The target is a ribonuclease H from Actinomycetota, a member of the enzyme family that cleaves RNA in RNA–DNA hybrids. The site considered here brings together a short strand and its adjoining loop, one face of a helix, and a long, loop-rich stretch near the C-terminus.

Target sequence: MSVLCSDLCDAECVTTVVYTDGACSGNPGPGGWAWAVVDGGFASGGEAHSTNQRMEIMAAFEAVKSHSGPLEVVSDSTYVVHCFRDRWHDGWKRRGWKNSQRKPVANRDLWEPFIDLVLSRGDVTFRWVKGHAGDPMNDLVDRLAVEAATTQREASGSERPTNLGPADTFGTGESAQGIVDDSRAYPDDDQLSLF

The binder is a nanobody of 116 residues, numbered sequentially along the chain rather than by an antibody scheme.

Starting nanobody: QVQLVESGGGLVQPRGSLRLSCAASGFISSILMMSWYRQAPGKEREMVSTIILFSNRTNYSDSVKGRFTISRDNAKNTVYLHMNSLKPEDTAVYYCNALARSGSPWGQGTQVTVSS

Every structure described is a computed model, and each gain, loss or lack of change in affinity is likewise calculated, not measured. Each round makes replacements in the best nanobody so far, the incumbent, and is judged against it.

## Round 1: Ile28Glu and Ile31Leu

Both CDR1 isoleucines rest against the target's Phe170. With the two replaced, predicted affinity is essentially unchanged, and the starting design remains the incumbent. Glu28 finds no lasting partner, but Leu31 keeps the ring contact, and a shift in pose brings the nanobody's Val79 against it too. That repacking may offset the loss.

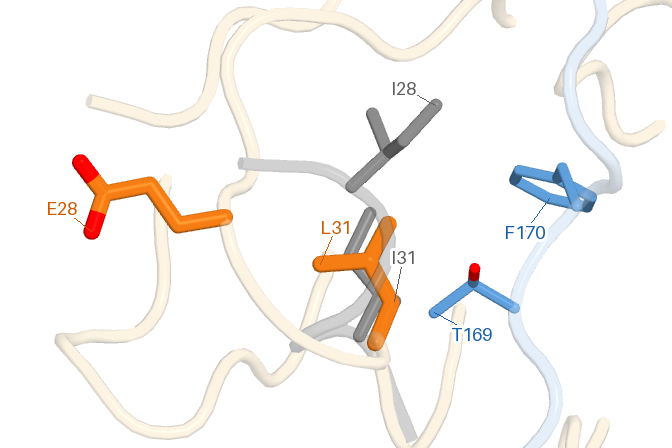
Ile28Glu and Ile31Leu near the target's Thr169 and Phe170, with old side chains gray, new ones orange and target residues blue. Dashes in these pictures mark polar contacts in a single prediction; the text counts only contacts that most of the models share.

## Round 2: Ile31His and Arg101Thr

Ile31 in CDR1 touches the target's Phe170, and Arg101 in CDR3 lies against its His132. Predicted binding is far weaker, and the pair is discarded. No reliable pose emerges. Histidine may be too polar for a place that accepts leucine, or threonine too short to stand in for arginine; the two effects cannot be separated.

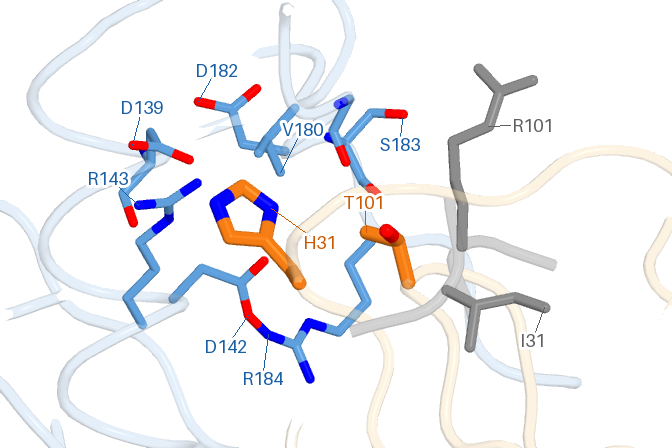
Arg101Thr and Ile31His, overlaid on the earlier pose near the target's Asp139, Asp142 and Arg143.

## Round 3: Phe54Leu

Phe54 in CDR2 contacts the target's Arg143, Val146 and Leu164. This single replacement decreases predicted affinity sharply and is dropped. The model cannot place the variant with confidence. Leucine is still hydrophobic, so the broad, flat ring is probably what is needed to span these partners.

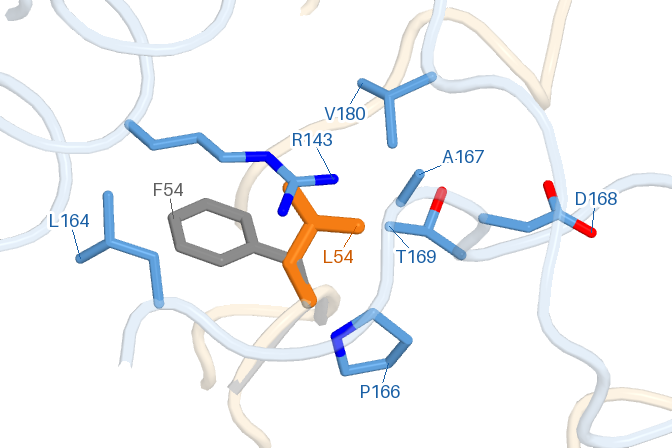
Phe54Leu, overlaid on the earlier pose near the target's Arg143 and Leu164.

## Round 4: Ser104Asn

Ser104 in CDR3 only grazes the target's Cys24 and Asn27. Predicted affinity increases, making this variant the incumbent. Asn104 hydrogen-bonds to the target's Cys24 backbone and Asn52, and packs against its Asn27. The longer amide, both donor and acceptor, apparently reaches polar groups that serine cannot.

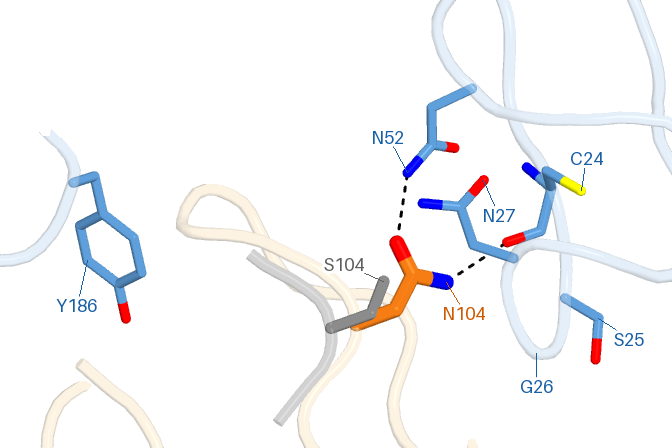
Ser104Asn beside the target's Cys24, Asn27 and Asn52.

## Round 5: Ile52His

The nanobody's Ile52, in CDR2, sits on the target helix against Val146, Glu147 and Thr150. With histidine there, predicted binding is much weaker, so isoleucine stays. The variant has no dependable pose. A flat, polar ring is likely a poor substitute for a branched hydrocarbon on this partly nonpolar surface.

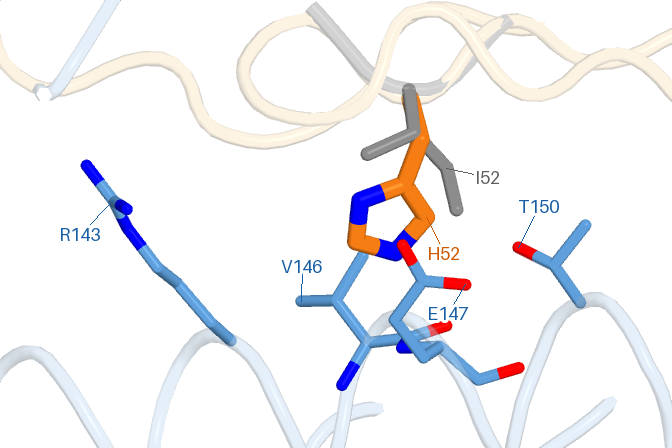
Ile52His, overlaid on the earlier pose beside the target's Val146, Glu147 and Thr150.

## Round 6: Ser55Asn and Ala100Ile

Ser55 in CDR2 hydrogen-bonds to the target's Glu147, while Ala100 in CDR3 has no persistent contact. Together the replacements give stronger predicted binding, and both are carried forward. Asn55 keeps the hydrogen bond, and Ile100 also lacks a steady partner. The nanobody's Arg57 gains packing on Glu147 while several contacts elsewhere lapse. These changes neither explain the gain clearly nor show which replacement is responsible.

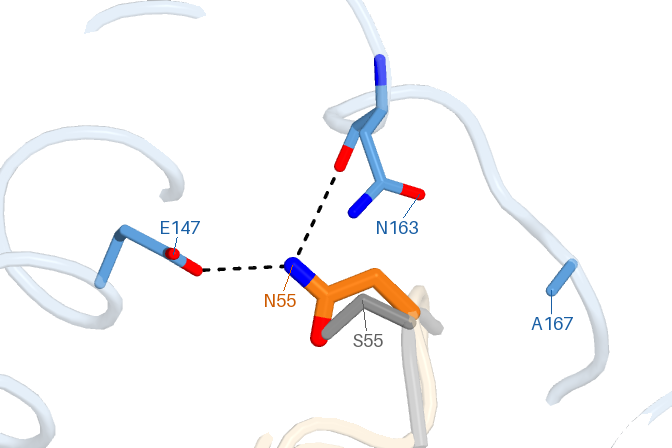
Ser55Asn near the target's Glu147, Asn163 and Ala167.

## Round 7: Asn55Tyr

Asn55 in CDR2 offers a hydrogen bond to the target's Glu147. Predicted affinity decreases steeply, and the incumbent stands. No trustworthy pose is found. Tyrosine can also donate a hydrogen bond, but its hydroxyl sits beyond a bulky ring that probably does not fit where serine and asparagine do.

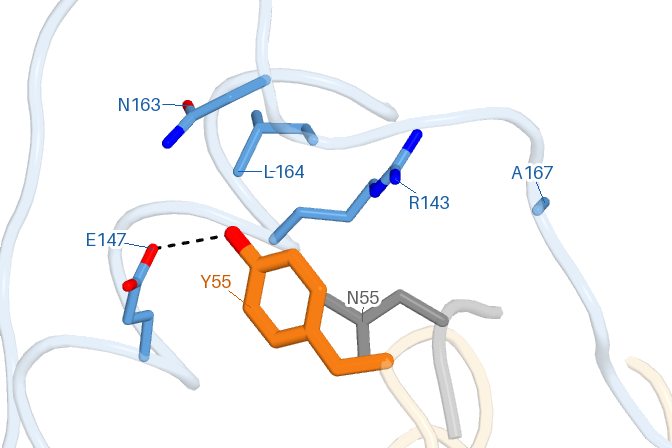
Asn55Tyr near the target's Arg143, Glu147 and Leu164.

## Round 8: Ser29Ala

Ser29 in CDR1 brushes the target's Phe170. Removing its hydroxyl increases predicted affinity, and the variant takes over as incumbent. Ala29 packs against the target's Glu174. The nanobody's Ile28 now meets Thr172, and its Ile31 backbone and Leu53 engage Thr169, although two framework contacts with Phe170 disappear. A methyl group may let CDR1 settle better against this target loop.

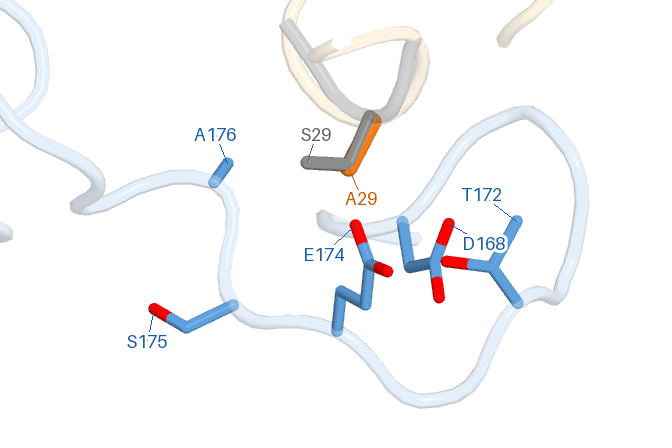
Ser29Ala near the target's Thr172, Glu174 and Ser175.

## Round 9: Ala29Gly and Leu99Met

Ala29 in CDR1 touches the target's Glu174, and Leu99 in CDR3 its Val146. The combination has weaker predicted binding and is set aside. Gly29 makes only glancing contacts, whereas Met99 extends to the target's Ala23, Cys24 and Ser25 while keeping Val146. The lost methyl could be the cost, as could the flexibility of either new residue.

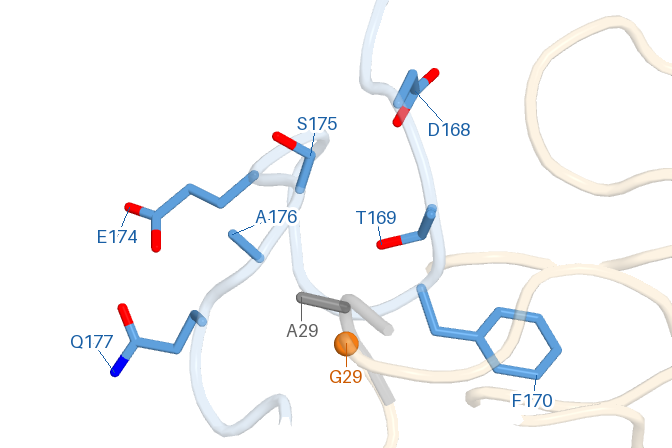
Ala29Gly near the target's Thr169, Glu174 and Ser175.

## Round 10: Ala29Phe

An aromatic ring takes the place of the CDR1 methyl that meets the target's Glu174. Predicted affinity decreases, and alanine is retained. Phe29 reaches the target's Ile179 and Val180, but the contacts with Thr169 and Thr172 gained in round 8 vanish. Accommodating the ring seems to disturb the neighboring fit.

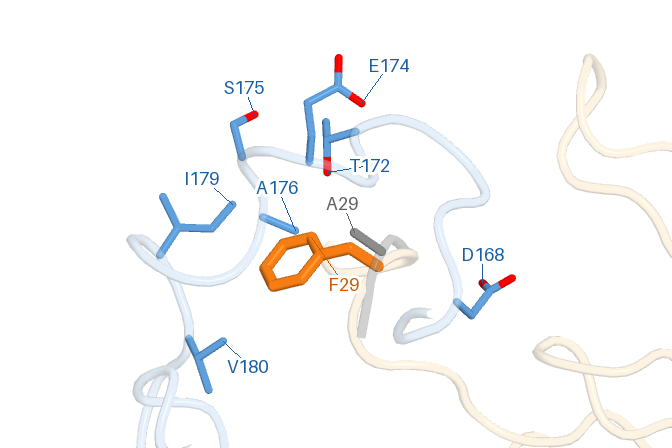
Ala29Phe near the target's Glu174, Ile179 and Val180.

## Round 11: Ala29Asp

The same CDR1 position, packed against the target's Glu174, now receives a carboxylate. Binding is predicted to be weaker, leaving the incumbent in place. Asp29 only skims the target's Thr169, Gly171 and Glu174, and the round 8 contacts are again lost. Repulsion from the target's nearby Asp168 and Glu174 is a plausible cause.

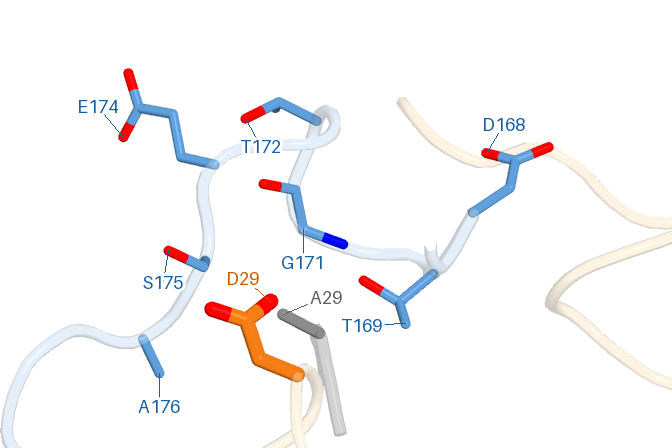
Ala29Asp near the target's Asp168, Thr169 and Glu174.

## Round 12: Leu53Met

Leu53 in CDR2 lies against the target's Thr169 and Phe170. Methionine brings a decrease in predicted affinity and is not kept. It holds only Phe170, while the nanobody's Ile28 and Asn74 also lose contacts with this loop. Leucine's branched shape probably supports the loop better than a slender, flexible chain.

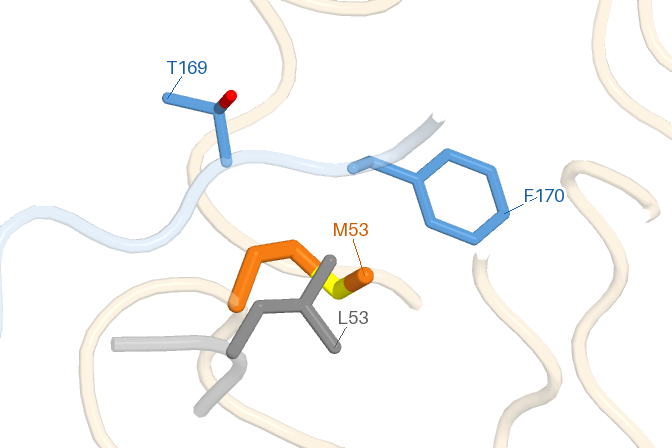
Leu53Met beside the target's Thr169 and Phe170.

## Round 13: Leu99Phe

Leu99 in CDR3 packs against the target's Val146. Predicted binding is stronger with phenylalanine, which enters the incumbent. The ring touches both Val146 and the target's Ala23, and likely fills the space between helix and strand more fully. Elsewhere, the nanobody gains contacts with Asp142, Asp168 and Phe170 and gives up some with Thr169 and Thr172, so the latter appear dispensable.

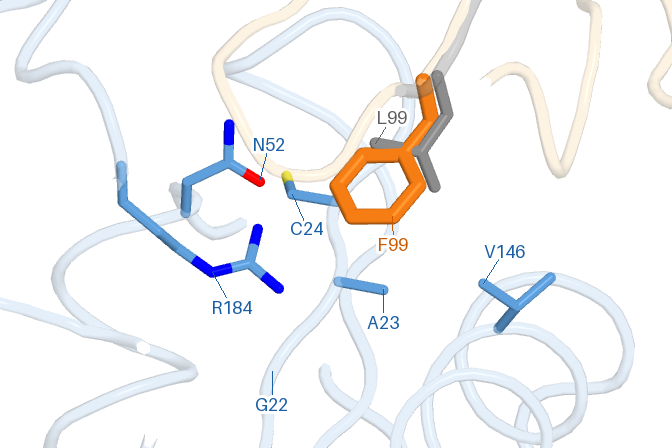
Leu99Phe among the target's Ala23, Val146 and Arg184.

## Round 14: Asn55Asp and Phe99Thr

Asn55 in CDR2 hydrogen-bonds to the target's Glu147, and Phe99 in CDR3 covers its Ala23 and Val146. A large decrease in predicted affinity follows, and neither replacement is adopted. Asp55 has no stable contact, presumably because it sets one carboxylate against another. Thr99 bonds to the target's Cys24 backbone but gives up the ring's packing. Either change could account for much of the loss.

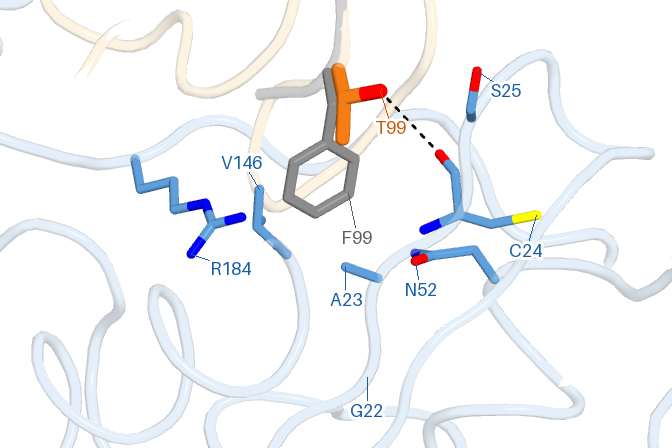
Phe99Thr near the target's Ala23, Cys24 and Val146.

## Round 15: Ile28Thr and Arg57His

Ile28 in CDR1 contacts the target's Phe170, while Arg57 in CDR2 packs against its Glu147 and forms a salt bridge with it. Predicted affinity increases, and both replacements join the incumbent. His57 keeps the packing, with a hydrogen bond in place of the salt bridge, and Thr28 makes only slight contact with the target. The pose shifts, bringing the nanobody's Phe27 and Val79 onto Phe170. This repacking may underlie the gain, which cannot be credited to either replacement alone.

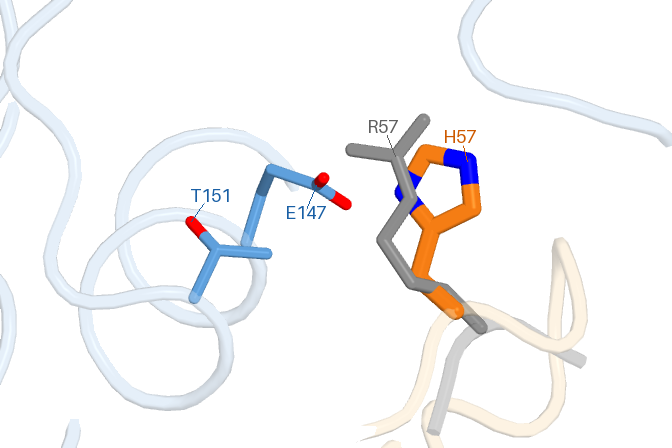
Arg57His beside the target's Glu147 and Thr151.

## Round 16: Leu32Val

Leu32 in CDR1 rests on the target's Val146. Shortening it gives weaker predicted binding, so leucine remains. Val32 touches the target's Thr169 instead, and the nanobody's Ile31 gains a backbone hydrogen bond with Phe170. Evidently these do not repay the lost reach to the helix.

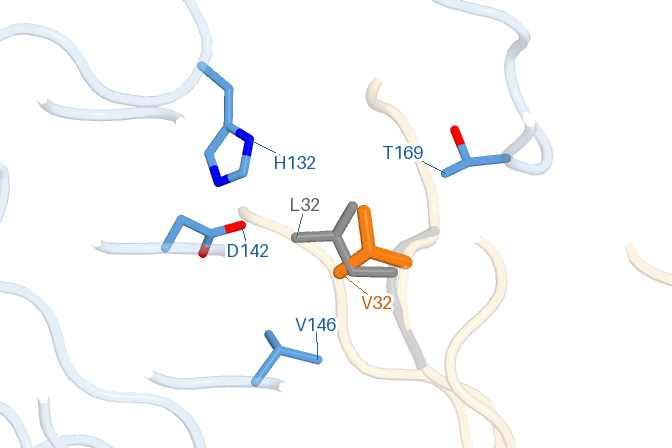
Leu32Val near the target's Val146 and Thr169.

## Round 17: Ser35Asp and Arg101His

Ser35 in CDR1 hydrogen-bonds to the target's Ser25. Arg101 in CDR3 packs against the target's His132 and bonds through its backbone to Ser183. Predicted affinity decreases greatly, and the pair is rejected. The pose shifts, neither new residue holds a partner, and the nanobody's Tyr37, Leu53 and Asn59 lose contacts too. A charge at position 35 may disrupt a snug polar fit, or arginine may be missed, as is possible in round 2.

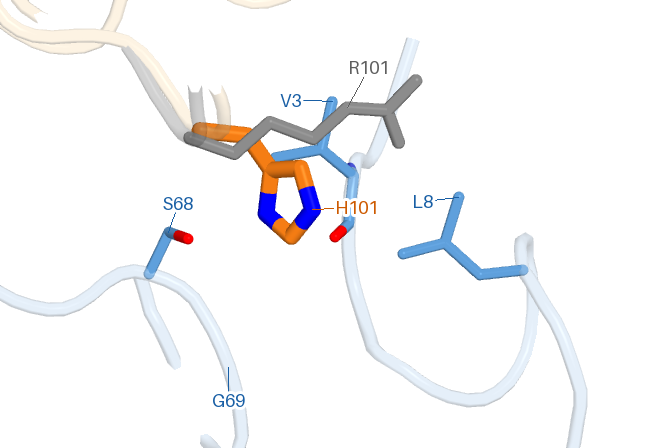
Arg101His, with the old binder overlaid on the new pose near the target's Val3, Leu8, Ser68 and Gly69.

## Round 18: Phe99Leu

Phe99 in CDR3 now contacts the target's Ala23, Val146 and Arg184. On returning to leucine, predicted binding is weaker, and phenylalanine stays. Leu99 makes only marginal contact, and packing on the target's Phe170 and Leu164 thins as well. Together with round 13, this suggests that the ring helps seat the wider interface.

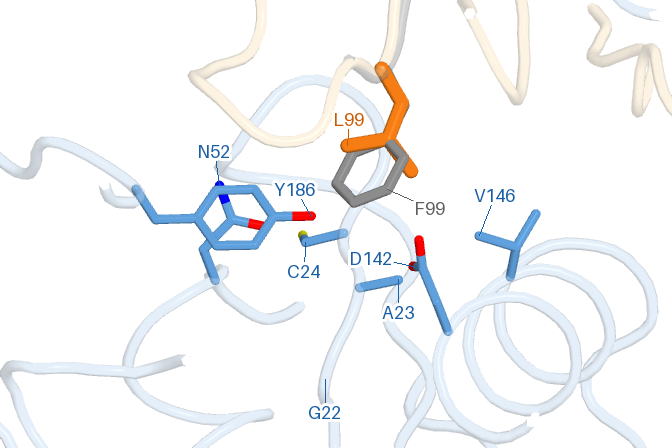
Phe99Leu near the target's Ala23, Cys24 and Val146.

## What the target asks of a binder

The best design overall comes from round 15 and carries Ile28Thr, Ser29Ala, Ser55Asn, Arg57His, Leu99Phe, Ala100Ile and Ser104Asn. Its predicted binding is far stronger than that of the starting nanobody, and its interface is modelled with confidence.

Final nanobody: QVQLVESGGGLVQPRGSLRLSCAASGFTASILMMSWYRQAPGKEREMVSTIILFNNHTNYSDSVKGRFTISRDNAKNTVYLHMNSLKPEDTAVYYCNAFIRSGNPWGQGTQVTVSS

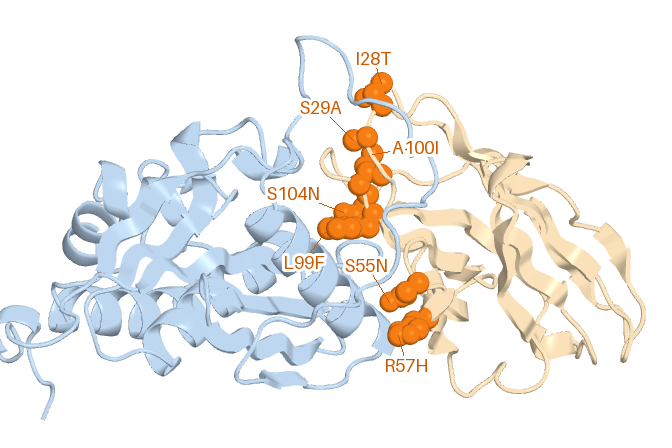
The final complex, with the target pale blue, the nanobody pale orange and side chains that differ from the start as orange spheres.

The predictions favor close hydrophobic packing around the target's Val146, supplied by the nanobody's Leu32, Ile52 and aromatic rings at positions 54 and 99. The target's Phe170 is a second anchor, surrounded by the nanobody's Phe27, Met34, Leu53 and framework residues. Alanine does best of the residues tried at binder position 29.

Among polar contacts, the models favor a compact, neutral donor at binder position 55 for the target's Glu147, with histidine accepted at 57. The target's Cys24–Asn27 segment is served by the nanobody's Ser35, Tyr37, Asn97 and Asn104, the last a demonstrated gain in the models.

The predictions argue against shrinking the side chains at binder positions 32, 54 and 99, against histidine at 52 or methionine at 53, and against bulky rings at 29 and 55. They also disfavor aspartate at 29. The evidence against aspartate at 35 and 55, and against replacing Arg101, is less certain because it comes only from paired replacements.